# Mutating a nanobody against ribosomal protein uL18

The target is bacterial large ribosomal subunit protein uL18: MSKSSDKKIRFERRRNRSRRQNRFHAERYRLVISRSLKNISAQIIDDLQGSTLVSASTLDKNLQNKLKKAASKINQSKLVGEALAAKAKVKDIEKVVFDRNGLPYHGRVKALADGARAGGLVF

The starting nanobody, numbered sequentially along its chain: QVQLQESGGGLEQAGDSLRLSCAASGLTDSTSRAGWFRQAPGKEREFVAYIGGDSGNTYYTNSVKGRFTISRDNAKNTVYLQMNSLKPEDTAVYYCARRVFGGRYDSESEYNYWGQGTQVTVSS

Modelled complex:
């Protein structure tokens, strides 16, 4: 089995465990991160209703001026986290379960979490 | 020591209105969020209504939308449930509750403080 295949299998197992641990939390909505090559996004999801309550992304038009001023993708990720928290506050959402979506907790993922916490989300 | 006291329960006829009150003592400013829950005989306790903190957002279970209104008076540390167009299926013990953090508004375990309950009975 190739190294690429082994890596993919381990990633899928990690993603599945994260979903099982965080999905359908009786007390809290779920903050989930998605990361692509160029972009990072996050959503707060109501798993019981199957709906997204708020979201924020590096593709958001209203963030583009702040994102242009950011010195790094790390700083951009923090801005996305802060924007998500601001939208959550409008809906009185503070306490969430953080879902790494199988991604390691450092770099851009950690920066988004730090921004979300700085903006008032609790996890 | 936060204490919640419901009042205003009683016996009503279908179609009538009733206003429940929930007075709070011992609160800090961080406990403005509130909800109402109810428990009918032989059933599990269920969510009825929620009012958020600074946002003031309200949410209702579907069976009471358009009939019940939650409100509050922060100066009196009191939360209200106005119940209009009462139905026999609204018969239950009604509990008020308060919570520190915003989030999933219908989750009982997120509420930190609970009242003793007040009986509402609606006859046909």
């Amino acid at each position: 089995m190739s190294k690429s295949s082994d890596k993919k299998i381990r990633f899928e197992r990690r993603r599945n465990r994260s979903r099982r641990q965080n999905r359908f939390h009786a007390e809290r909505y779920r903050l989930v991160i998605s990361r692509s090559l160029k972009n990072i996004s996050a959503q707060i999801i109501d798993d019981l209703q199957g709906s997204t309550l708020v979201s924020a992304s590096t593709l958001d038009k209203n963030l583009q001026n702040k994102l242009k001023k950011a010195a790094s993708k790390i700083n951009q990720s923090k801005l996305v986290g802060e924007a998500l928290a601001a939208k959550a506050k409008v809906k009185d959402i503070e306490k969430v379960v953080f879902d790494r979506n199988g991604l390691p907790y450092h770099g851009r993922v950690k920066a988004l979490a730090d921004g979300a916490r700085a903006g008032g989300l609790v996890f | 020591q936060v204490q919640l006291q419901e009042s205003g329960g009683g016996l009503e006829q279908a179609g009538d209105s009733l206003r429940l009150s929930c007075a709070a003592s011992g609160l800090t400013d961080s406990t403005s969020r509130a909800g109402w829950f109810r428990q009918a005989p032989g059933k599990e306790r269920e969510f009825v209504a929620y009012i958020g903190g600074d946002s003031g957002n309200t949410y209702y279970t579907n069976s009471v939308k358009g009939r019940f209104t939650i409100s509050r008076d922060n100066a009196k540390n009191t939360v209200y449930l106005q119940m209009n167009s009462l139905k026999p299926e609204d018969t239950a013990v009604y509990y008020c509750a308060r919570r520190v953090f915003g989030g999933r508004y219908d989750s009982e375990s997120e509420y930190n403080y609970w009242g003793q309950g007040t009986q509402v009975t609606v006859s046909s």

Every structure here, and every gain, loss or tie, is a computational estimate rather than a measurement.

## S107->N

Binder S107, in CDR3, hydrogen-bonds to the backbone of target A26. What does a longer polar side chain do there?

The mutant ranks about the same, so the starting nanobody remains the working design. Asparagine bonds to the backbone of target E27 instead, apparently trading one hydrogen bond for an equivalent one.

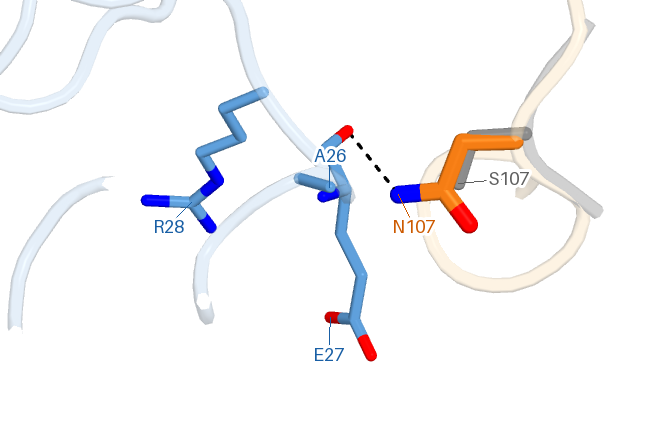
S107->N beside target A26, E27 and R28, with the old side chain gray, the new one orange and target residues blue. These views use one predicted model apiece and draw its polar contacts as dashes; some don't hold up in repeat predictions, and the text doesn't count them.

## D54->A and G103->I

Binder D54, in CDR2, has no steady contact, while G103, in CDR3, forms a backbone-to-backbone hydrogen bond with target D92. What happens when both turn hydrophobic?

The mutant ranks far worse and is dropped. It cannot be placed reliably on the target. A branched side chain may crowd the close approach glycine allows, though this pair cannot separate the mutations.

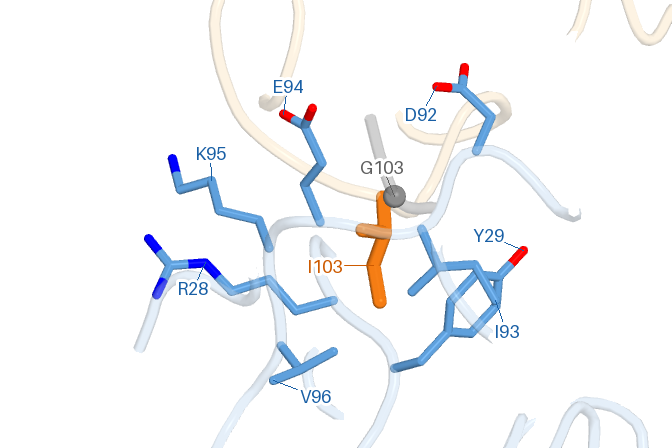
G103->I laid onto the earlier pose, near target Y29 and D92 through K95.

## F101->L and S109->D

In the binder's CDR3, F101 rests against target K95 and V122, and S109 touches and hydrogen-bonds to target E27. How do leucine and aspartate compare?

Together they are predicted to destabilize the complex, and neither is kept. Leucine retains K95 but loses V122, while aspartate sets a negative charge beside E27. Lost packing, repulsion or both could be responsible.

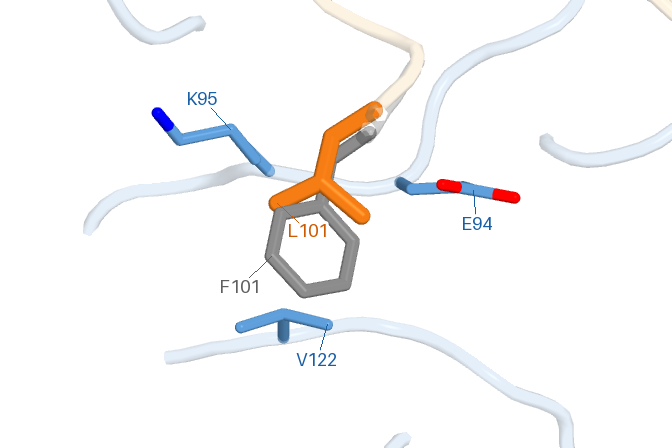
F101->L with target E94, K95 and V122.

## Y59->R and R104->L

Binder Y59, in CDR2, only grazes target K91. R104, in CDR3, lies against target E27, Y29 and L48 and forms a salt bridge with D46. What follows from adding an arginine at one site and removing it at the other?

This pair is expected to hurt badly and is set aside. No dependable binding arrangement emerges. Leucine cannot make the salt bridge, and R59 could repel K91, so either may contribute.

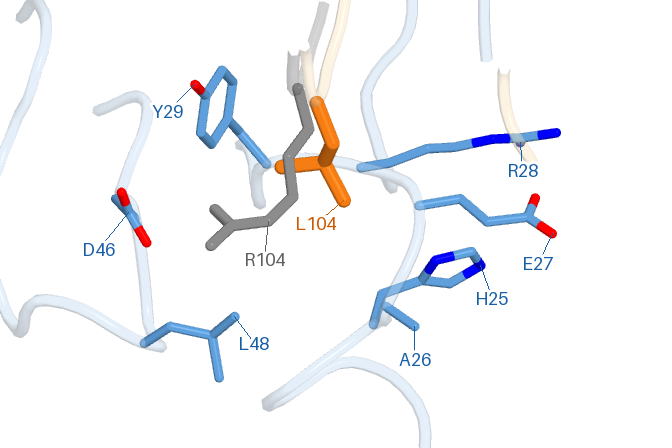
R104->L laid onto the earlier pose, among target E27, Y29, D46 and L48.

## S55->Y

Binder S55, in CDR2, brushes target K89, V90 and D92. What does a large aromatic ring do in its place?

The mutant ranks better and becomes the working design. Tyrosine settles against K89 and V90, at the end of a target helix, and binder D54 gains a salt bridge with K89. The ring probably covers nonpolar surface that serine is too short to reach.

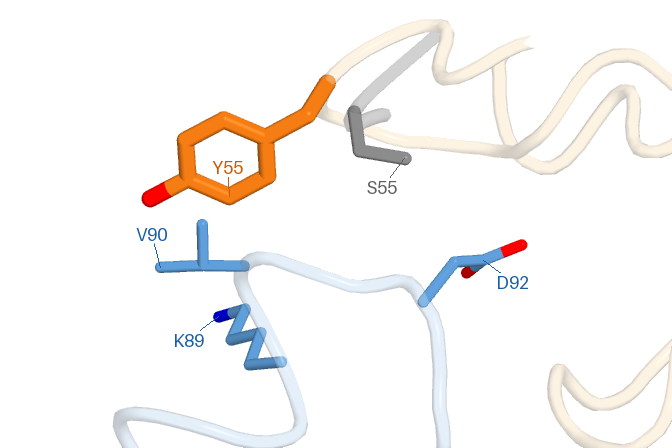
S55->Y with target K89, V90 and D92.

## S109->R

Binder S109 touches target E27 and hydrogen-bonds to it. What if it carries the opposite charge to that glutamate?

The ranking hardly moves, and serine stays. Arginine does form a salt bridge with E27, but the bridge from binder D54 to target K89 disappears. The changes may cancel, or an exposed ion pair may offer little over a hydrogen bond.

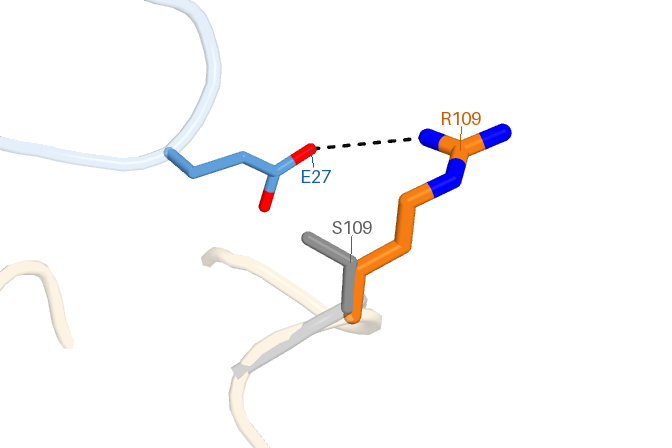
S109->R beside target E27.

## Y59->R and G102->E

Binder Y59 skims target K91. G102, in CDR3, hydrogen-bonds through its backbone to target E94 and K95. How do charges at both positions fare?

They are predicted to destabilize the complex severely, leaving the working design unchanged. The model finds no convincing placement. Glutamate could crowd the backbone pairing and repel E94, but the arginine may share the blame.

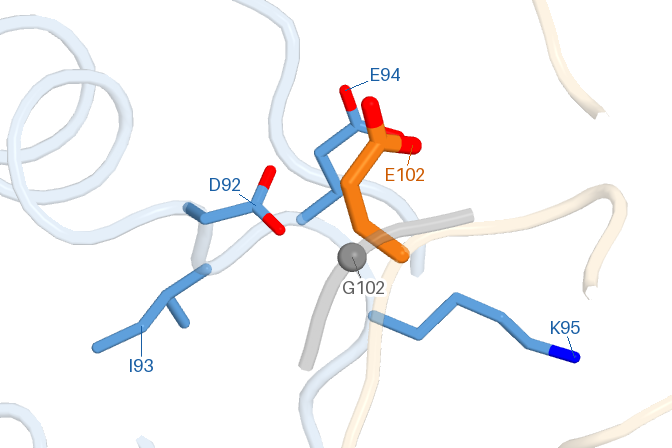
G102->E laid onto the earlier pose, beside target D92 through K95.

## Y105->H and S109->H

In the binder's CDR3, Y105 makes only glancing contact with target Y29 and Q49, and S109 hydrogen-bonds to target E27. What does histidine bring to each?

The pair is expected to help, and both join Y55 in the working design. H105 nestles against target Y29 and I93, hydrogen-bonding to Y29 and the backbone of K91. H109 touches E27 without serine's hydrogen bond.

Elsewhere, binder R99 bonds to the backbone of target D92, Y50 leans on D92, and F101 reaches E94. Binder D54 and Y55 lose their hold on K89, and G103 loses its bond to D92. The compact, polar ring at 105 is a plausible source of the gain, but neither histidine is tested alone.

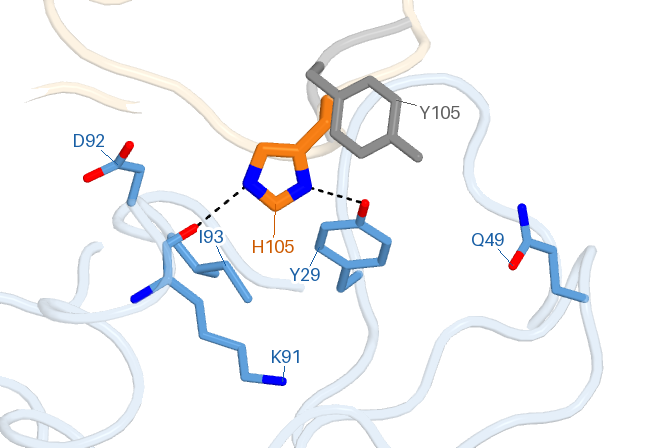
Y105->H among target Y29, Q49, K91, D92 and I93.

## Y50->F

Binder Y50, in CDR2, lies against target D92 and hydrogen-bonds to it. How much does its hydroxyl matter?

Removing it leaves the ranking essentially level, and tyrosine is retained. Phenylalanine still rests on D92, although binder F101 slips off target K95 and V122. The hydrogen bond seems dispensable while the ring remains.

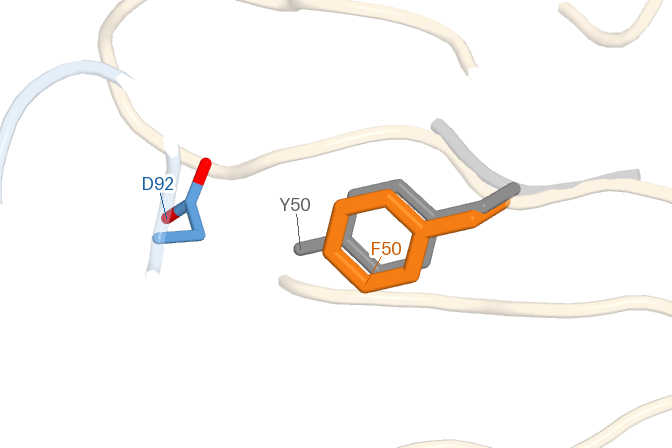
Y50->F beside target D92.

## N57->R and F101->P

Binder N57, in CDR2, now only brushes target V90, K91 and D92, while F101 covers E94, K95 and V122. What do arginine and proline make of these sites?

The mutant ranks worse and is discarded. R57 presses against the like-charged K91, and proline scarcely reaches E94 and K95. Binder Y59 gains a bond to the K91 backbone, but R33 loses its salt bridge to target E94, and R99 and G102 lose hydrogen bonds to D92 and E94, respectively. Repulsion and a distorted CDR3 are both plausible causes.

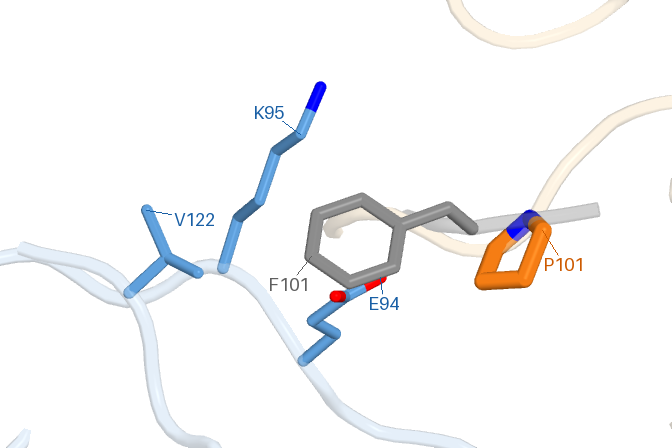
F101->P with target E94, K95 and V122.

## Y59->D and R104->Y

Binder Y59 still grazes target K91. R104 now lies along target E27, R28, Y29 and L48, with a backbone bond to E27 and its salt bridge to D46. Can an acid and an aromatic take over?

The predicted destabilization is large, so both are rejected. The nanobody docks differently, with Y104 against target L53 and D59 holding no steady contact. Losing the arginine may release an anchor, though its effect is not isolated.

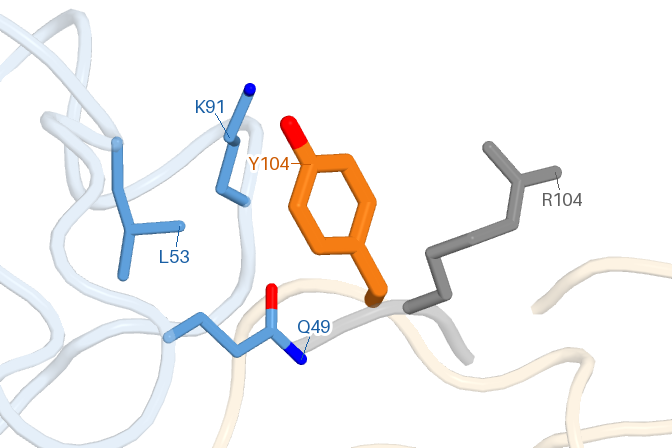
R104->Y with the old binder laid onto the new pose, showing target Q49, L53 and K91.

## G52->P and R104->H

Binder G52, in CDR2, sits at the fringe of target D92, and R104 reaches across target Y29 and L48 to D46. What about proline and histidine here?

This mutant ranks far below the working design and goes no further. Its position on the target is unresolved. Histidine is shorter than arginine and mostly neutral, so it probably cannot replace the salt bridge; proline may also strain CDR2.

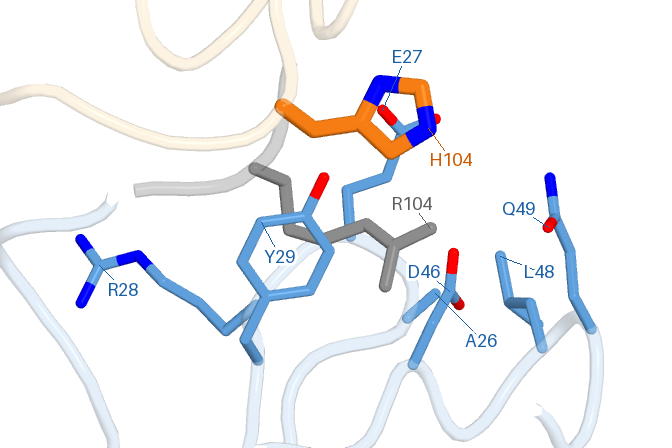
R104->H near target E27, Y29, D46 and L48.

## Y50->Q

Binder Y50 offers target D92 both a ring and a hydrogen bond. Can a flexible amide do the same job?

Glutamine is expected to hurt greatly, and Y50 stays. Q50 hardly meets D92, binder R99 loses its bond to that residue, and F101 leaves target E94 and V122. New contacts from binder Y55 to K89 and Y59 to the K91 backbone do not compensate. Since phenylalanine is tolerated, the ring appears to be what matters.

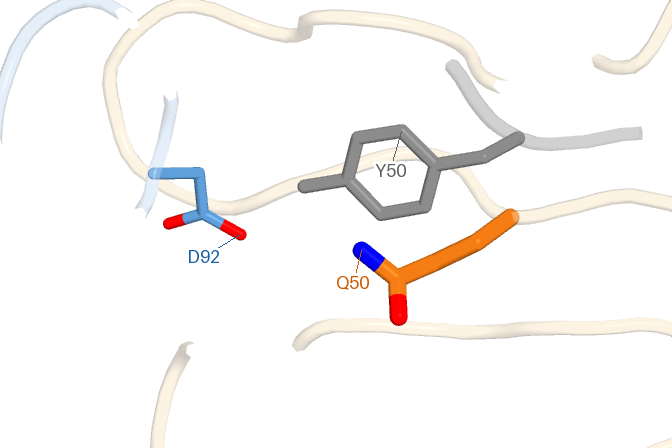
Y50->Q beside target D92.

## G103->I

Binder G103 now has only faint contact with target E27, Y29, D92 and K95. Is there room for isoleucine when nothing else changes?

The mutant ranks far worse, so glycine remains. No trustworthy complex is modelled. This mutation alone could therefore account for the earlier result with D54->A, perhaps because the loop needs glycine's small size or backbone freedom.

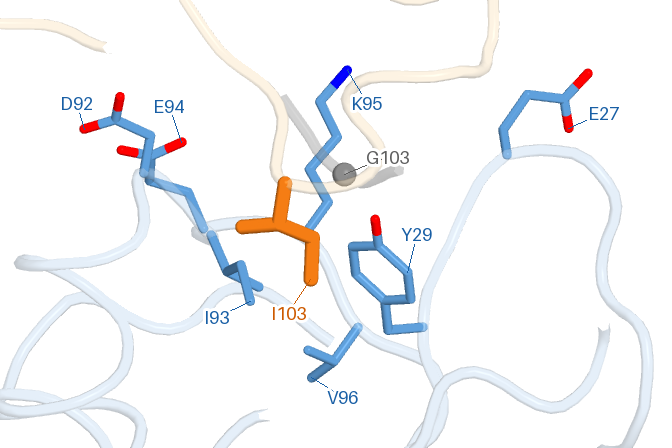
G103->I laid onto the earlier pose, among target E27, Y29 and D92 through V96.

## G103->K

Among the target residues that binder G103 brushes are the acidic E27 and D92. How does a flexible, positive side chain fare?

Lysine is predicted to destabilize the complex sharply and is not adopted. Again the nanobody finds no reliable seat. With two such different side chains giving the same result, space or loop shape is a likelier constraint than charge.

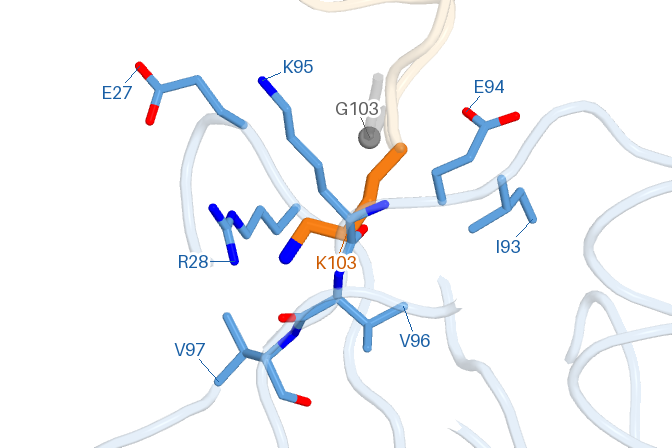
G103->K laid onto the earlier pose, near target E27, R28 and I93 through V97.

## G102->Y

Binder G102 holds target E94 and K95 through backbone hydrogen bonds. What does adding a ring do?

It is expected to hurt substantially, and glycine is kept. Tyrosine preserves the backbone-to-backbone pairing and lies against target D92, I93 and E94. However, the additional bond to E94 goes, as do binder R33's salt bridge to E94 and F101's contacts with E94 and K95. The ring seems to win its contacts at its neighbors' expense.

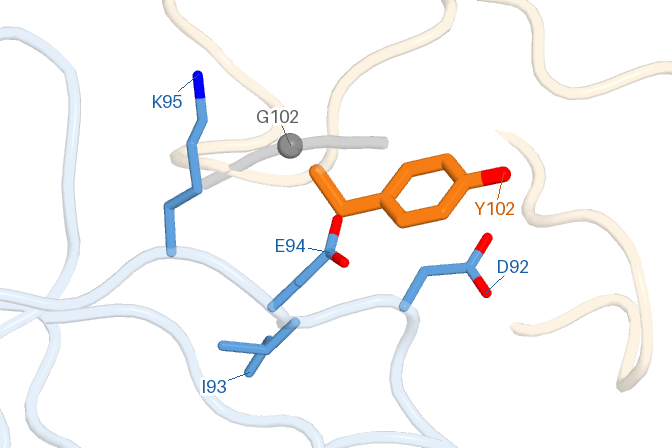
G102->Y beside target D92 through K95.

## The final design

The best design carries S55->Y, Y105->H and S109->H. It ranks far better than the start, and its predicted interface is moderately confident.

Its sequence is: QVQLQESGGGLEQAGDSLRLSCAASGLTDSTSRAGWFRQAPGKEREFVAYIGGDYGNTYYTNSVKGRFTISRDNAKNTVYLQMNSLKPEDTAVYYCARRVFGGRHDSEHEYNYWGQGTQVTVSS

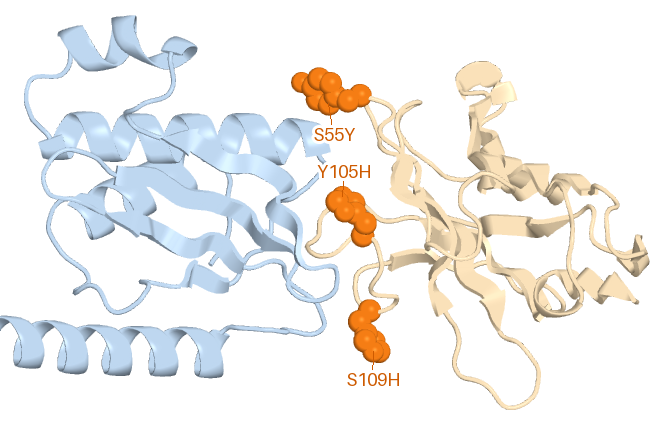
The whole final complex, with the target pale blue, the binder pale orange and side chains that differ from the start as orange spheres.

## What does uL18 want from a binder?

The predictions favor a close fit along the target loop from D92 to K95. Binder R33, in CDR1, forms salt bridges with D92 and E94, while R99 and the G53 backbone hydrogen-bond to D92. Position 50 wants an aromatic ring, with the hydroxyl optional. Glycine is favored at 102 and 103, where every replacement tried fares far worse, and phenylalanine at 101, although its replacements come only in pairs.

Around target E27, Y29 and D46, the predictions favor the long, positive R104. Every mutant lacking it ranks far worse, though each also carries another mutation. Histidines at 105 and 109 are favored together, and binder E110 adds a salt bridge to K95. At the edge, tyrosine at 55 is favored against target V90.

Avoid bulk at the CDR3 glycines and loss of the ring at 50, and be wary of like charges beside target E27 or K91. An added salt bridge or a larger contact patch is no guarantee of better predicted binding; what counts is how well the rest of the interface holds around it.